# Side-chain replacements in a minibinder for a MerR family regulator

The target was a MerR family transcriptional regulator from Actinomycetota, possibly a single domain of it.

Target sequence: MATRSEEKPLTIGAVCKELKSEFNDVSISKIRYLEEQKLLNPLRTQGGYRLYRREDIERLRTILQLQRDEFLPLKVIRQEIEGSGTVARSRERKARRSMRSEVAVDARRVDRSELLRETGLDDVAFAELQSYGIVTSDEDGLYGESEVEIVKICLRMAEFGLGPRHVRQLYTGVQRVAGLLDQVLAPALRSRNAERREQGLDELAQLAGLSAELTERLLVRDVKT

Starting binder sequence: SYLERLDDRFLRIAYRLNRDGFERFAERVYDFLLRRGYSVDISTRFYRELYRRVTDYFDRLDQ

The predicted pose of the binder on its target:
Amino acid sequence: MATRSEEKPLTIGAVCKELKSEFNDVSISKIRYLEEQKLLNPLRTQGGYRLYRREDIERLRTILQLQRDEFLPLKVIRQEIEGSGTVARSRERKARRSMRSEVAVDARRVDRSELLRETGLDDVAFAELQSYGIVTSDEDGLYGESEVEIVKICLRMAEFGLGPRHVRQLYTGVQRVAGLLDQVLAPALRSRNAERREQGLDELAQLAGLSAELTERLLVRDVKT
Amino acid sequence: SYLERLDDRFLRIAYRLNRDGFERFAERVYDFLLRRGYSVDISTRFYRELYRRVTDYFDRLDQ
């Protein structure tokens, strides 16, 4: 009998069965995905199928716990499993978040009166931005962090003499780009096929990033010249 | 901001996926935010809220 026995490794199906009672969303497909993301490195037989040692199973359990309890992205989880201190950074982030929540960095929502008070924007300018669709409320008449930031940007532009009418002109251009991206990606984004929708969102992220970079480069070029 | 409007679009897409598809989708959303220049802290906050809402929805469906 081995005192530090390496127990017989398990197949992926057996691992899934062992963990199913604790993690009801675990699946063979999910375990394979975690391997693809380099979070797991099981043994391979000569026939090519996967065998999970006890340490592989405990590693998988840790990954699943972090997802369930901390909702961490896989890149963050990978760093934790590799000993990079991601759990320490997560606890540090929680402490920092507690301090920053006193600074109103949390995803709070405010009504119109509080938004105007917090930003200093006058009511007439706000009404103009709202009429153009640049600032919008939710169904409860509340504004999120992003709307507050939009207003702050508009205030900074006003320091350069660019009022709501000028911001509207910029927004018209943004709407044209958004329309183009939506037109190109609508089939994928509105597909009934979940994998096609996922692919479409990846394409949206790429095109939005390229559009922003192109816009910045052209703007700087044409102003400087 | 763009994050809040895109949040609604992310939710609408996510609710049409299964759990495995959503996990891949959520990771792509996280990568998208990082590529847009959002900090790790902001991107992780957005990811966690998206993940929480969608998994709560899936859990209700399984009941």
């Amino acid at each position: 009998m081995a005192t530090r026995s390496e127990e017989k490794p398990l197949t992926i199906g057996a691992v899934c069965k062992e963990l199913k009672s604790e993690f009801n969303d675990v699946s063979i497909s999910k375990i394979r995905y975690l391997e693809e993301q380099k979070l797991l490195n099981p043994l391979r037989t000569q026939g090519g199928y996967r065998l999970y040692r006890r340490e592989d199973i405990e590693r998988l359990r840790t990954i699943l716990q972090l997802q369930r309890d901390e909702f961490l992205p896989l890149k963050v989880i990978r760093q934790e499993i590799e000993g990079s201190g991601t759990v320490a950074r997560s606890r540090e982030r929680k402490a920092r978040r507690s301090m920053r929540s006193e600074v109103a960095v949390d995803a709070r929502r405010v009504d119109r009166s509080e938004l105007l008070r917090e930003t200093g924007l006058d009511d007439v300018a706000f009404a103009e931005l709202q009429s153009y669709g640049i600032v919008t409320s939710d169904e409860d008449g509340l504004y999120g962090e992003s709307e507050v930031e939009i207003v702050k940007i508009c205030l900074r532009m006003a320091e350069f003499g660019l009022g709501p009418r000028h911001v509207r002109q910029l927004y018209t251009g943004v709407q044209r780009v958004a329309g183009l991206l939506d037109q190109v990606l609508a089939p994928a984004l509105r597909s009934r096929n979940a994998e096609r929708r996922e692919q479409g969102l990846d394409e949206l992220a790429q095109l939005a990033g390229l559009s922003a970079e192109l816009t910045e480069r052209l703007l700087v070029r044409d102003v400087k010249t | 901001s763009y994050l809040e409007r895109l949040d609604d679009r992310f939710l609408r897409i996510a609710y049409r996926l299964n759990r495995d598809g959503f996990e891949r989708f959520a990771e792509r959303v996280y990568d998208f935010l990082l590529r847009r220049g959002y900090s790790v802290d902001i991107s992780t906050r957005f990811y966690r809220e998206l993940y929480r809402r969608v998994t709560d929805y899936f859990d209700r469906l399984d009941q």

All structures and binding effects described here are computed predictions that await experimental testing.

## L6V and E27V

Placing valine at Leu6 in the binder's first helix and Glu27 in its second ranked lower than the starting design. Neither sequence had a reliably predicted binding mode, so contacts could not explain the difference. The starting design was kept.

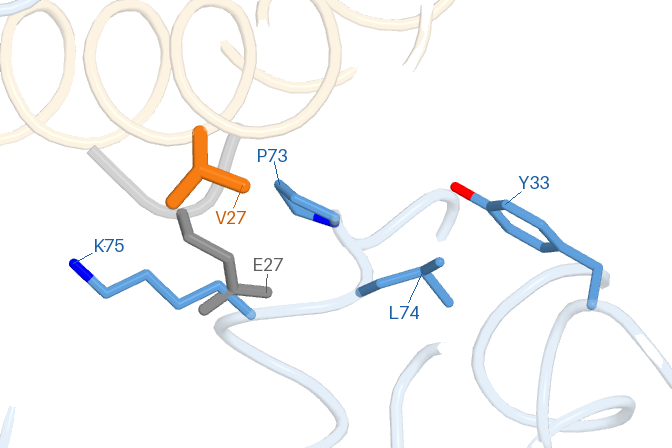
E27V near target Tyr33, Pro73, Leu74 and Lys75, with the old side chain gray, the new one orange and target residues blue, as in all close-ups. Dashes in these pictures mark polar contacts in a single prediction; the discussion ignores those that don't recur across predictions.

## D41R and D56R

Exchanging two aspartates in the binder's third helix for arginines ranked higher, making this the best design so far. A credible complex now emerged, although Arg41 made no lasting contact and Arg56 only grazed target Ala104. The shift toward positive charge may have suited nearby acidic surface, but neither replacement could be credited individually.

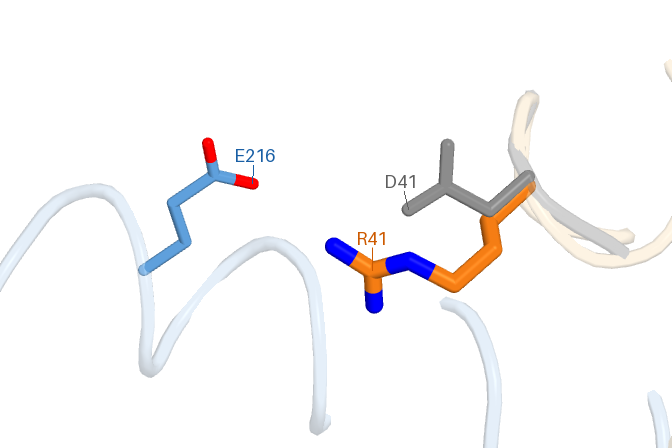
D41R beside target Glu216.

## Y47M and E49R

This pair of third-helix replacements was predicted to destabilize the complex greatly and was discarded. Binder Tyr47 had rested against target Phe71, Leu72 and Pro73, while binder Glu49 lay near the like charges of target Asp106 and Glu145. The variant had no dependable binding mode. Flexible methionine may have fitted the nonpolar loop less well than a ring, though the charge reversal could also have been responsible.

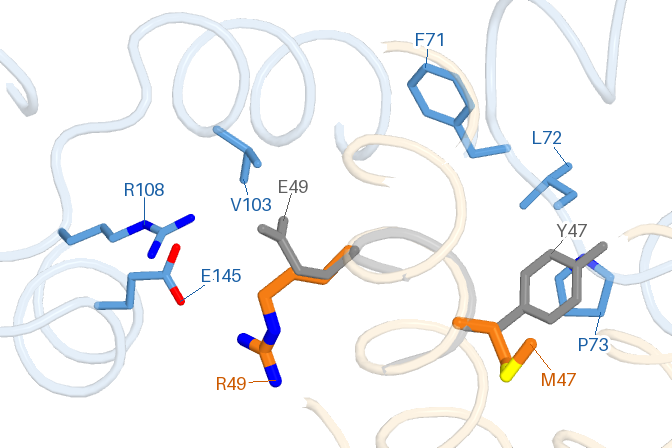
Y47M and E49R with target Phe71, Leu72, Pro73, Val103, Arg108 and Glu145.

## R19I and E49K

Isoleucine at position 19 in the binder's second helix, together with lysine at 49, ranked far lower and was not retained. Binder Arg19 had lain against target Asp25, an acidic partner poorly suited to isoleucine, and the variant could not be placed with confidence. Both variants with a positive residue at 49 had now fared badly despite removing an apparent repulsion, but each carried a second replacement.

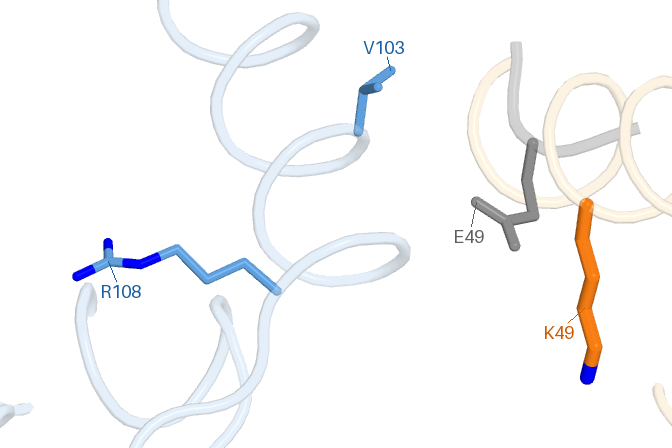
E49K near target Val103 and Arg108.

## Y38F, T44V and Y51R

A large predicted destabilization ruled out this combination. Binder Tyr38, in a loop, had hydrogen-bonded to target Asp202 and touched Ala205. In the binder's third helix, Thr44 had contacted target Pro73, and Tyr51 had contacted target Phe71. No convincing complex remained. Phenylalanine lacks the hydrogen-bonding hydroxyl, valine removes threonine's polarity, and arginine puts a charge in place of an aromatic ring; any of these might have mattered.

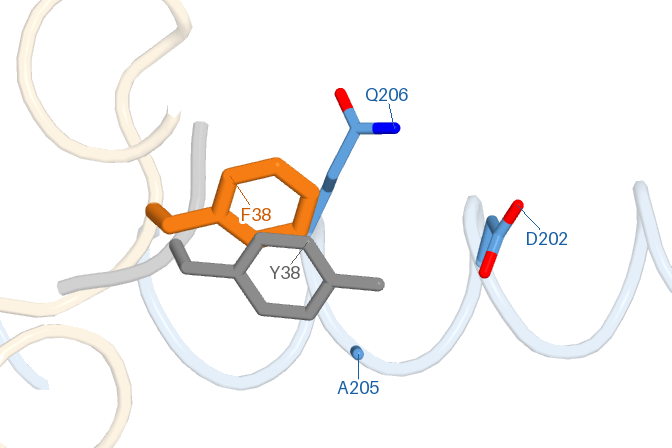
Y38F with target Asp202, Ala205 and Gln206.

## D31L

Leucine in place of Asp31, in the binder's second helix, ranked much lower and was rejected. The aspartate had formed a salt bridge with target Lys75, and with leucine the binding mode became uncertain. Because this was a lone replacement, it pointed directly to the value of a negative charge opposite that lysine.

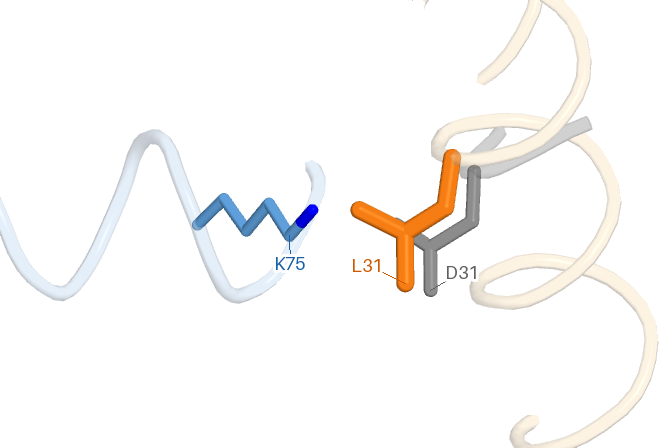
D31L opposite target Lys75.

## G21R and E27Q

These second-helix replacements were predicted to stabilize the complex greatly, and the variant became the best design so far. The binder shifted on the target, yet position 21 made no persistent contact as either glycine or arginine. Like the glutamate before it, binder Gln27 packed against target Tyr33 and Leu74 and hydrogen-bonded to the Leu74 backbone.

These contacts left the gain unexplained. Arginine favors a helix more than glycine does, and neutral glutamine is easier to bury than glutamate, so either could have contributed.

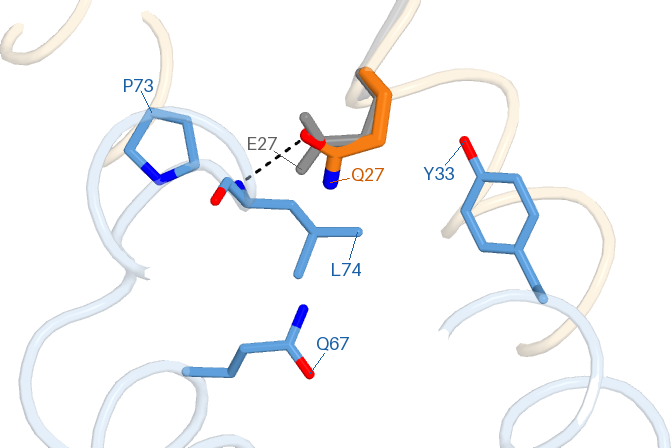
E27Q among target Tyr33, Gln67, Pro73 and Leu74.

## D7S, Q27E and Y47H

The variant combining these replacements, one in each binder helix, ranked lower and was set aside. Position 7 had no stable contact before or after. Binder Glu27 kept the contacts with target Leu74 but touched Pro73 instead of Tyr33. Binder His47 retained tyrosine's packing on target Leu72 and Pro73 but not Phe71. Elsewhere, binder Glu23 lost its packing against target Lys30 and moved away from the like charge of Asp25. The loss could not be assigned to one replacement.

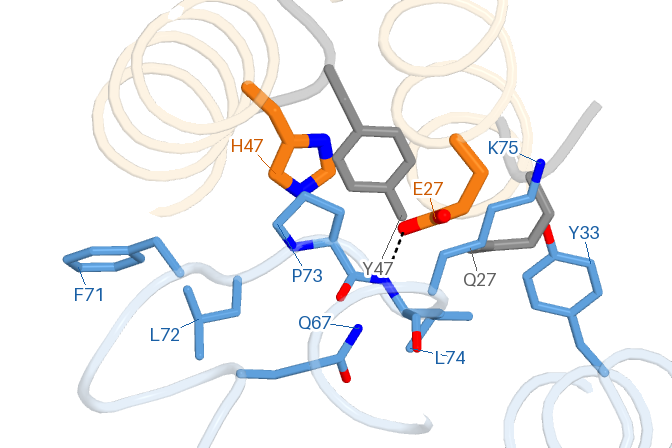
Q27E and Y47H with target Tyr33, Phe71, Leu72, Pro73 and Leu74.

## Y47H

On its own, histidine at binder position 47 ranked higher than the best design so far and was carried forward. The smaller ring still packed against target Leu72 and Pro73, but traded packing on Phe71 for a hydrogen bond to its backbone. As the binder repositioned, its Arg48 gained a salt bridge with target Glu70, and its Tyr51 gained hydrogen bonds to target Lys30 and Gln67.

A compact, polar ring apparently let the third helix settle more favorably. The previous variant's loss therefore probably involved D7S or Q27E, alone or in combination with the histidine.

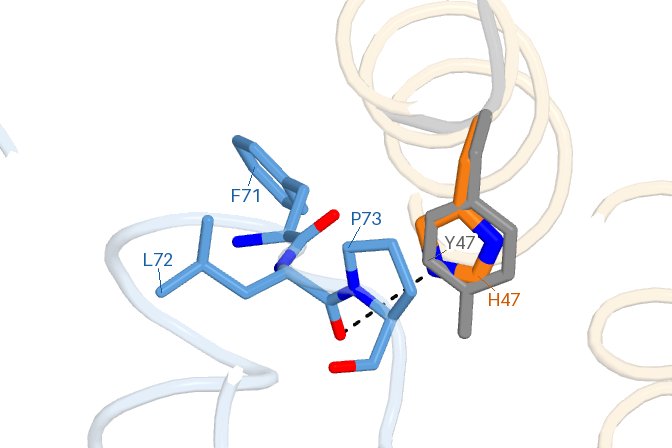
Y47H against target Phe71, Leu72 and Pro73.

## R9E and D62E

Introducing glutamates in the binder's first helix and near the end of its third was predicted to destabilize the complex severely, so neither was kept. Position 9 had no regular target partner in either form, and Glu62 only brushed target Asn24, where Asp62 had made no steady contact. The binder moved, but these sparse contacts offered no explanation.

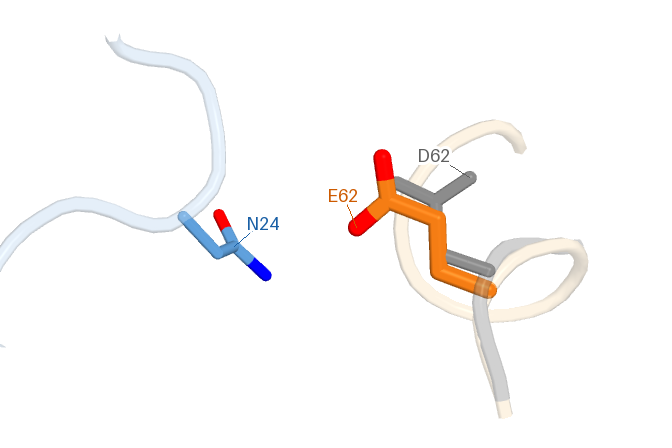
D62E near target Asn24.

## R41D and H47Y

Restoring the starting residues at these third-helix positions ranked far lower, and Arg41 and His47 stayed. Neither residue at 41 held a target contact. Binder Tyr47 regained packing on target Phe71 but lacked histidine's backbone hydrogen bond. In the shifted complex, binder Arg48 lost its salt bridge to target Glu70, and binder Tyr51 lost its hydrogen bond to target Lys30. This largely undid the contacts gained with Y47H, although R41D may have added to the penalty.

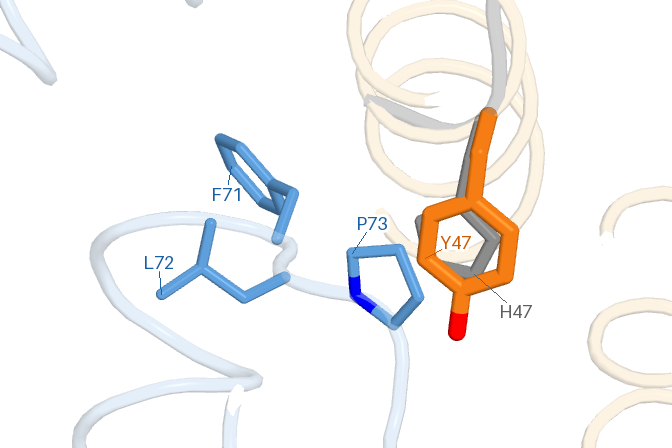
H47Y against target Phe71, Leu72 and Pro73.

## E23R

Reversing the charge of Glu23 in the binder's second helix caused a large predicted destabilization, and the glutamate was retained. Although close to acidic target Asp25, it had formed a salt bridge with target Lys30, hydrogen-bonded to Gln67, and packed against Lys30 and Tyr33. Arginine left no reliable binding mode. Those favorable interactions apparently outweighed the repulsion, whereas arginine would have brought a positive charge up to the lysine.

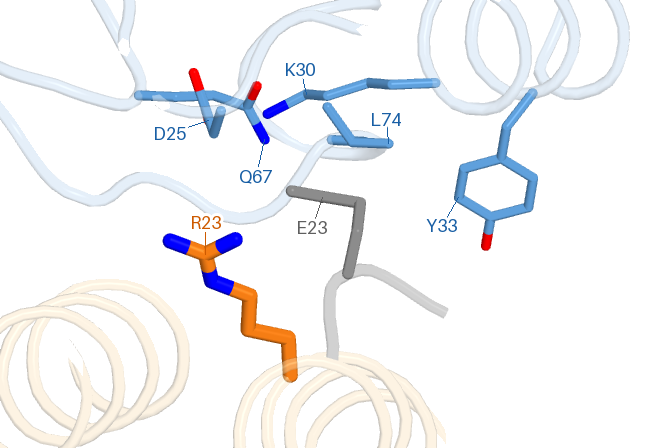
E23R among target Asp25, Lys30, Tyr33 and Gln67.

## Y30H and D59A

This variant, altered in the binder's second and third helices, ranked much lower and was dropped. Binder Tyr30 had packed against target Pro73 and Lys75, and binder Asp59 had hydrogen-bonded to target Asn24. The new sequence gave no well-defined complex. Histidine offers less packing surface and alanine's side chain cannot hydrogen-bond, so either loss was a plausible cause.

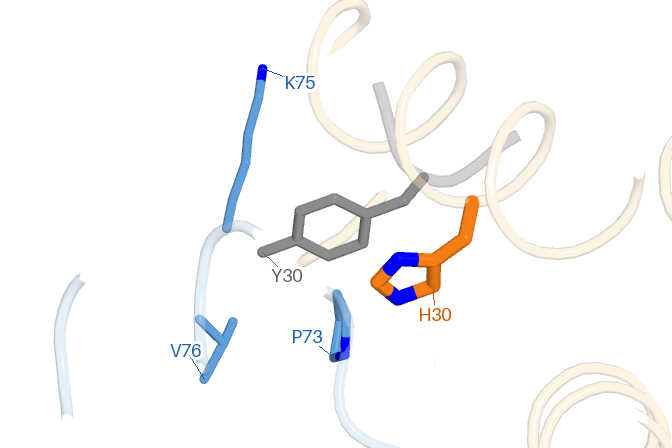
Y30H beside target Pro73, Lys75 and Val76.

## R9E, F10A and N18D

Two replacements in the binder's first helix and one in the following loop together ranked higher, giving a new best design so far. None of these positions held a target contact before or after. The binder shifted, and its Arg48 even lost the salt bridge to target Glu70, so the contacts did not account for the gain. R9E had also appeared in a much lower-ranked variant, showing how little a combined result can reveal about one replacement.

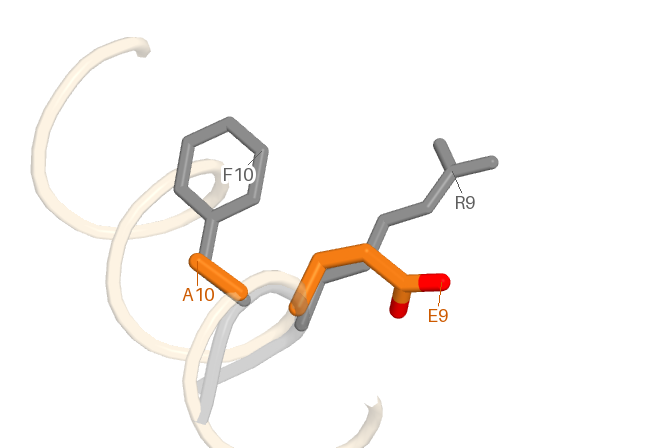
R9E and F10A, with no target residue close enough to be drawn.

## R19T, R48N and Y51V

Shortening these three binder side chains was predicted to destabilize the complex sharply, and the variant was discarded. Arg19 had packed against target Asn24 and Asp25. Arg48 had hydrogen-bonded to the backbone of target Glu70 and leaned on Phe71. Tyr51 had hydrogen-bonded to target Lys30 and Gln67 while packing against Gln67 and Phe71. No trustworthy binding mode survived, perhaps because the shorter residues could not reach these partners.

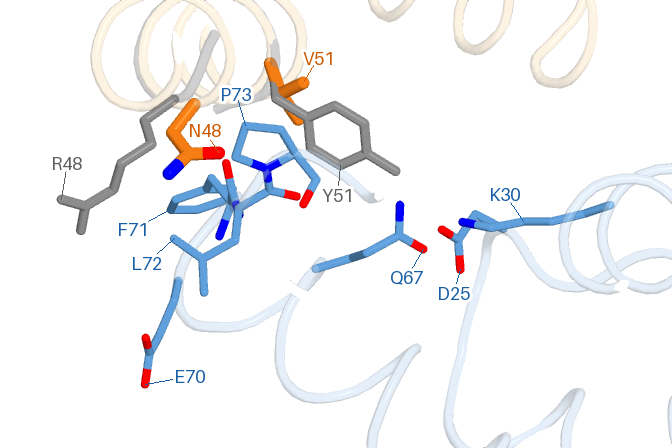
Y51V and R48N with target Lys30, Gln67, Glu70 and Phe71.

## The resulting design and the target's preferences

The best design overall carried R9E, F10A, N18D, G21R, E27Q, D41R, Y47H and D56R. It ranked far higher than the starting design and had a confidently predicted interface.

Final binder sequence: SYLERLDDEALRIAYRLDRDRFERFAQRVYDFLLRRGYSVRISTRFHRELYRRVTRYFDRLDQ

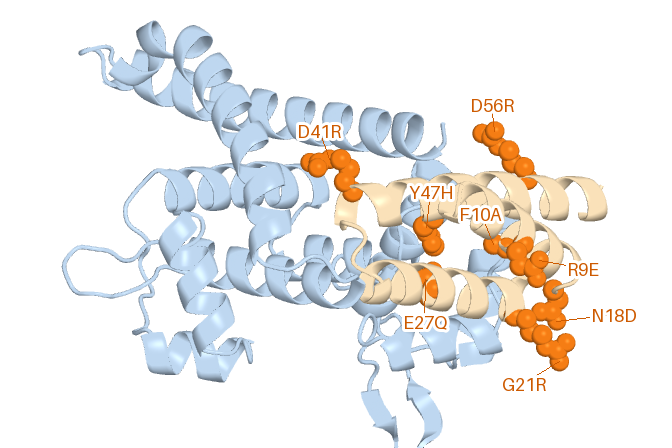
The whole final complex, with the target pale blue, the binder pale orange and side chains that differ from the start as orange spheres.

The predictions favored an interface carried by the binder's second and third helices. Single replacements gave the clearest support for acidic residues at binder positions 23 and 31, facing target Lys30 and Lys75, and for histidine over tyrosine at 47, against target Leu72 and Pro73.

Combined replacements suggested, less firmly, keeping neutral, polar Gln27 at the target's Leu74 backbone, aromatic Tyr30 on Pro73, and Tyr51 for both packing on Phe71 and hydrogen bonding. They also favored long Arg19 and Arg48 side chains and a hydrogen-bonding Asp59. Binder Asp20, Arg24 and Arg45 made untested polar contacts with target Ser27, Glu36 and Glu216, respectively.

The predictions argued against removing the acids opposite the target's lysines, shortening several contacting side chains at once, or reversing a charge merely because a like charge lay nearby.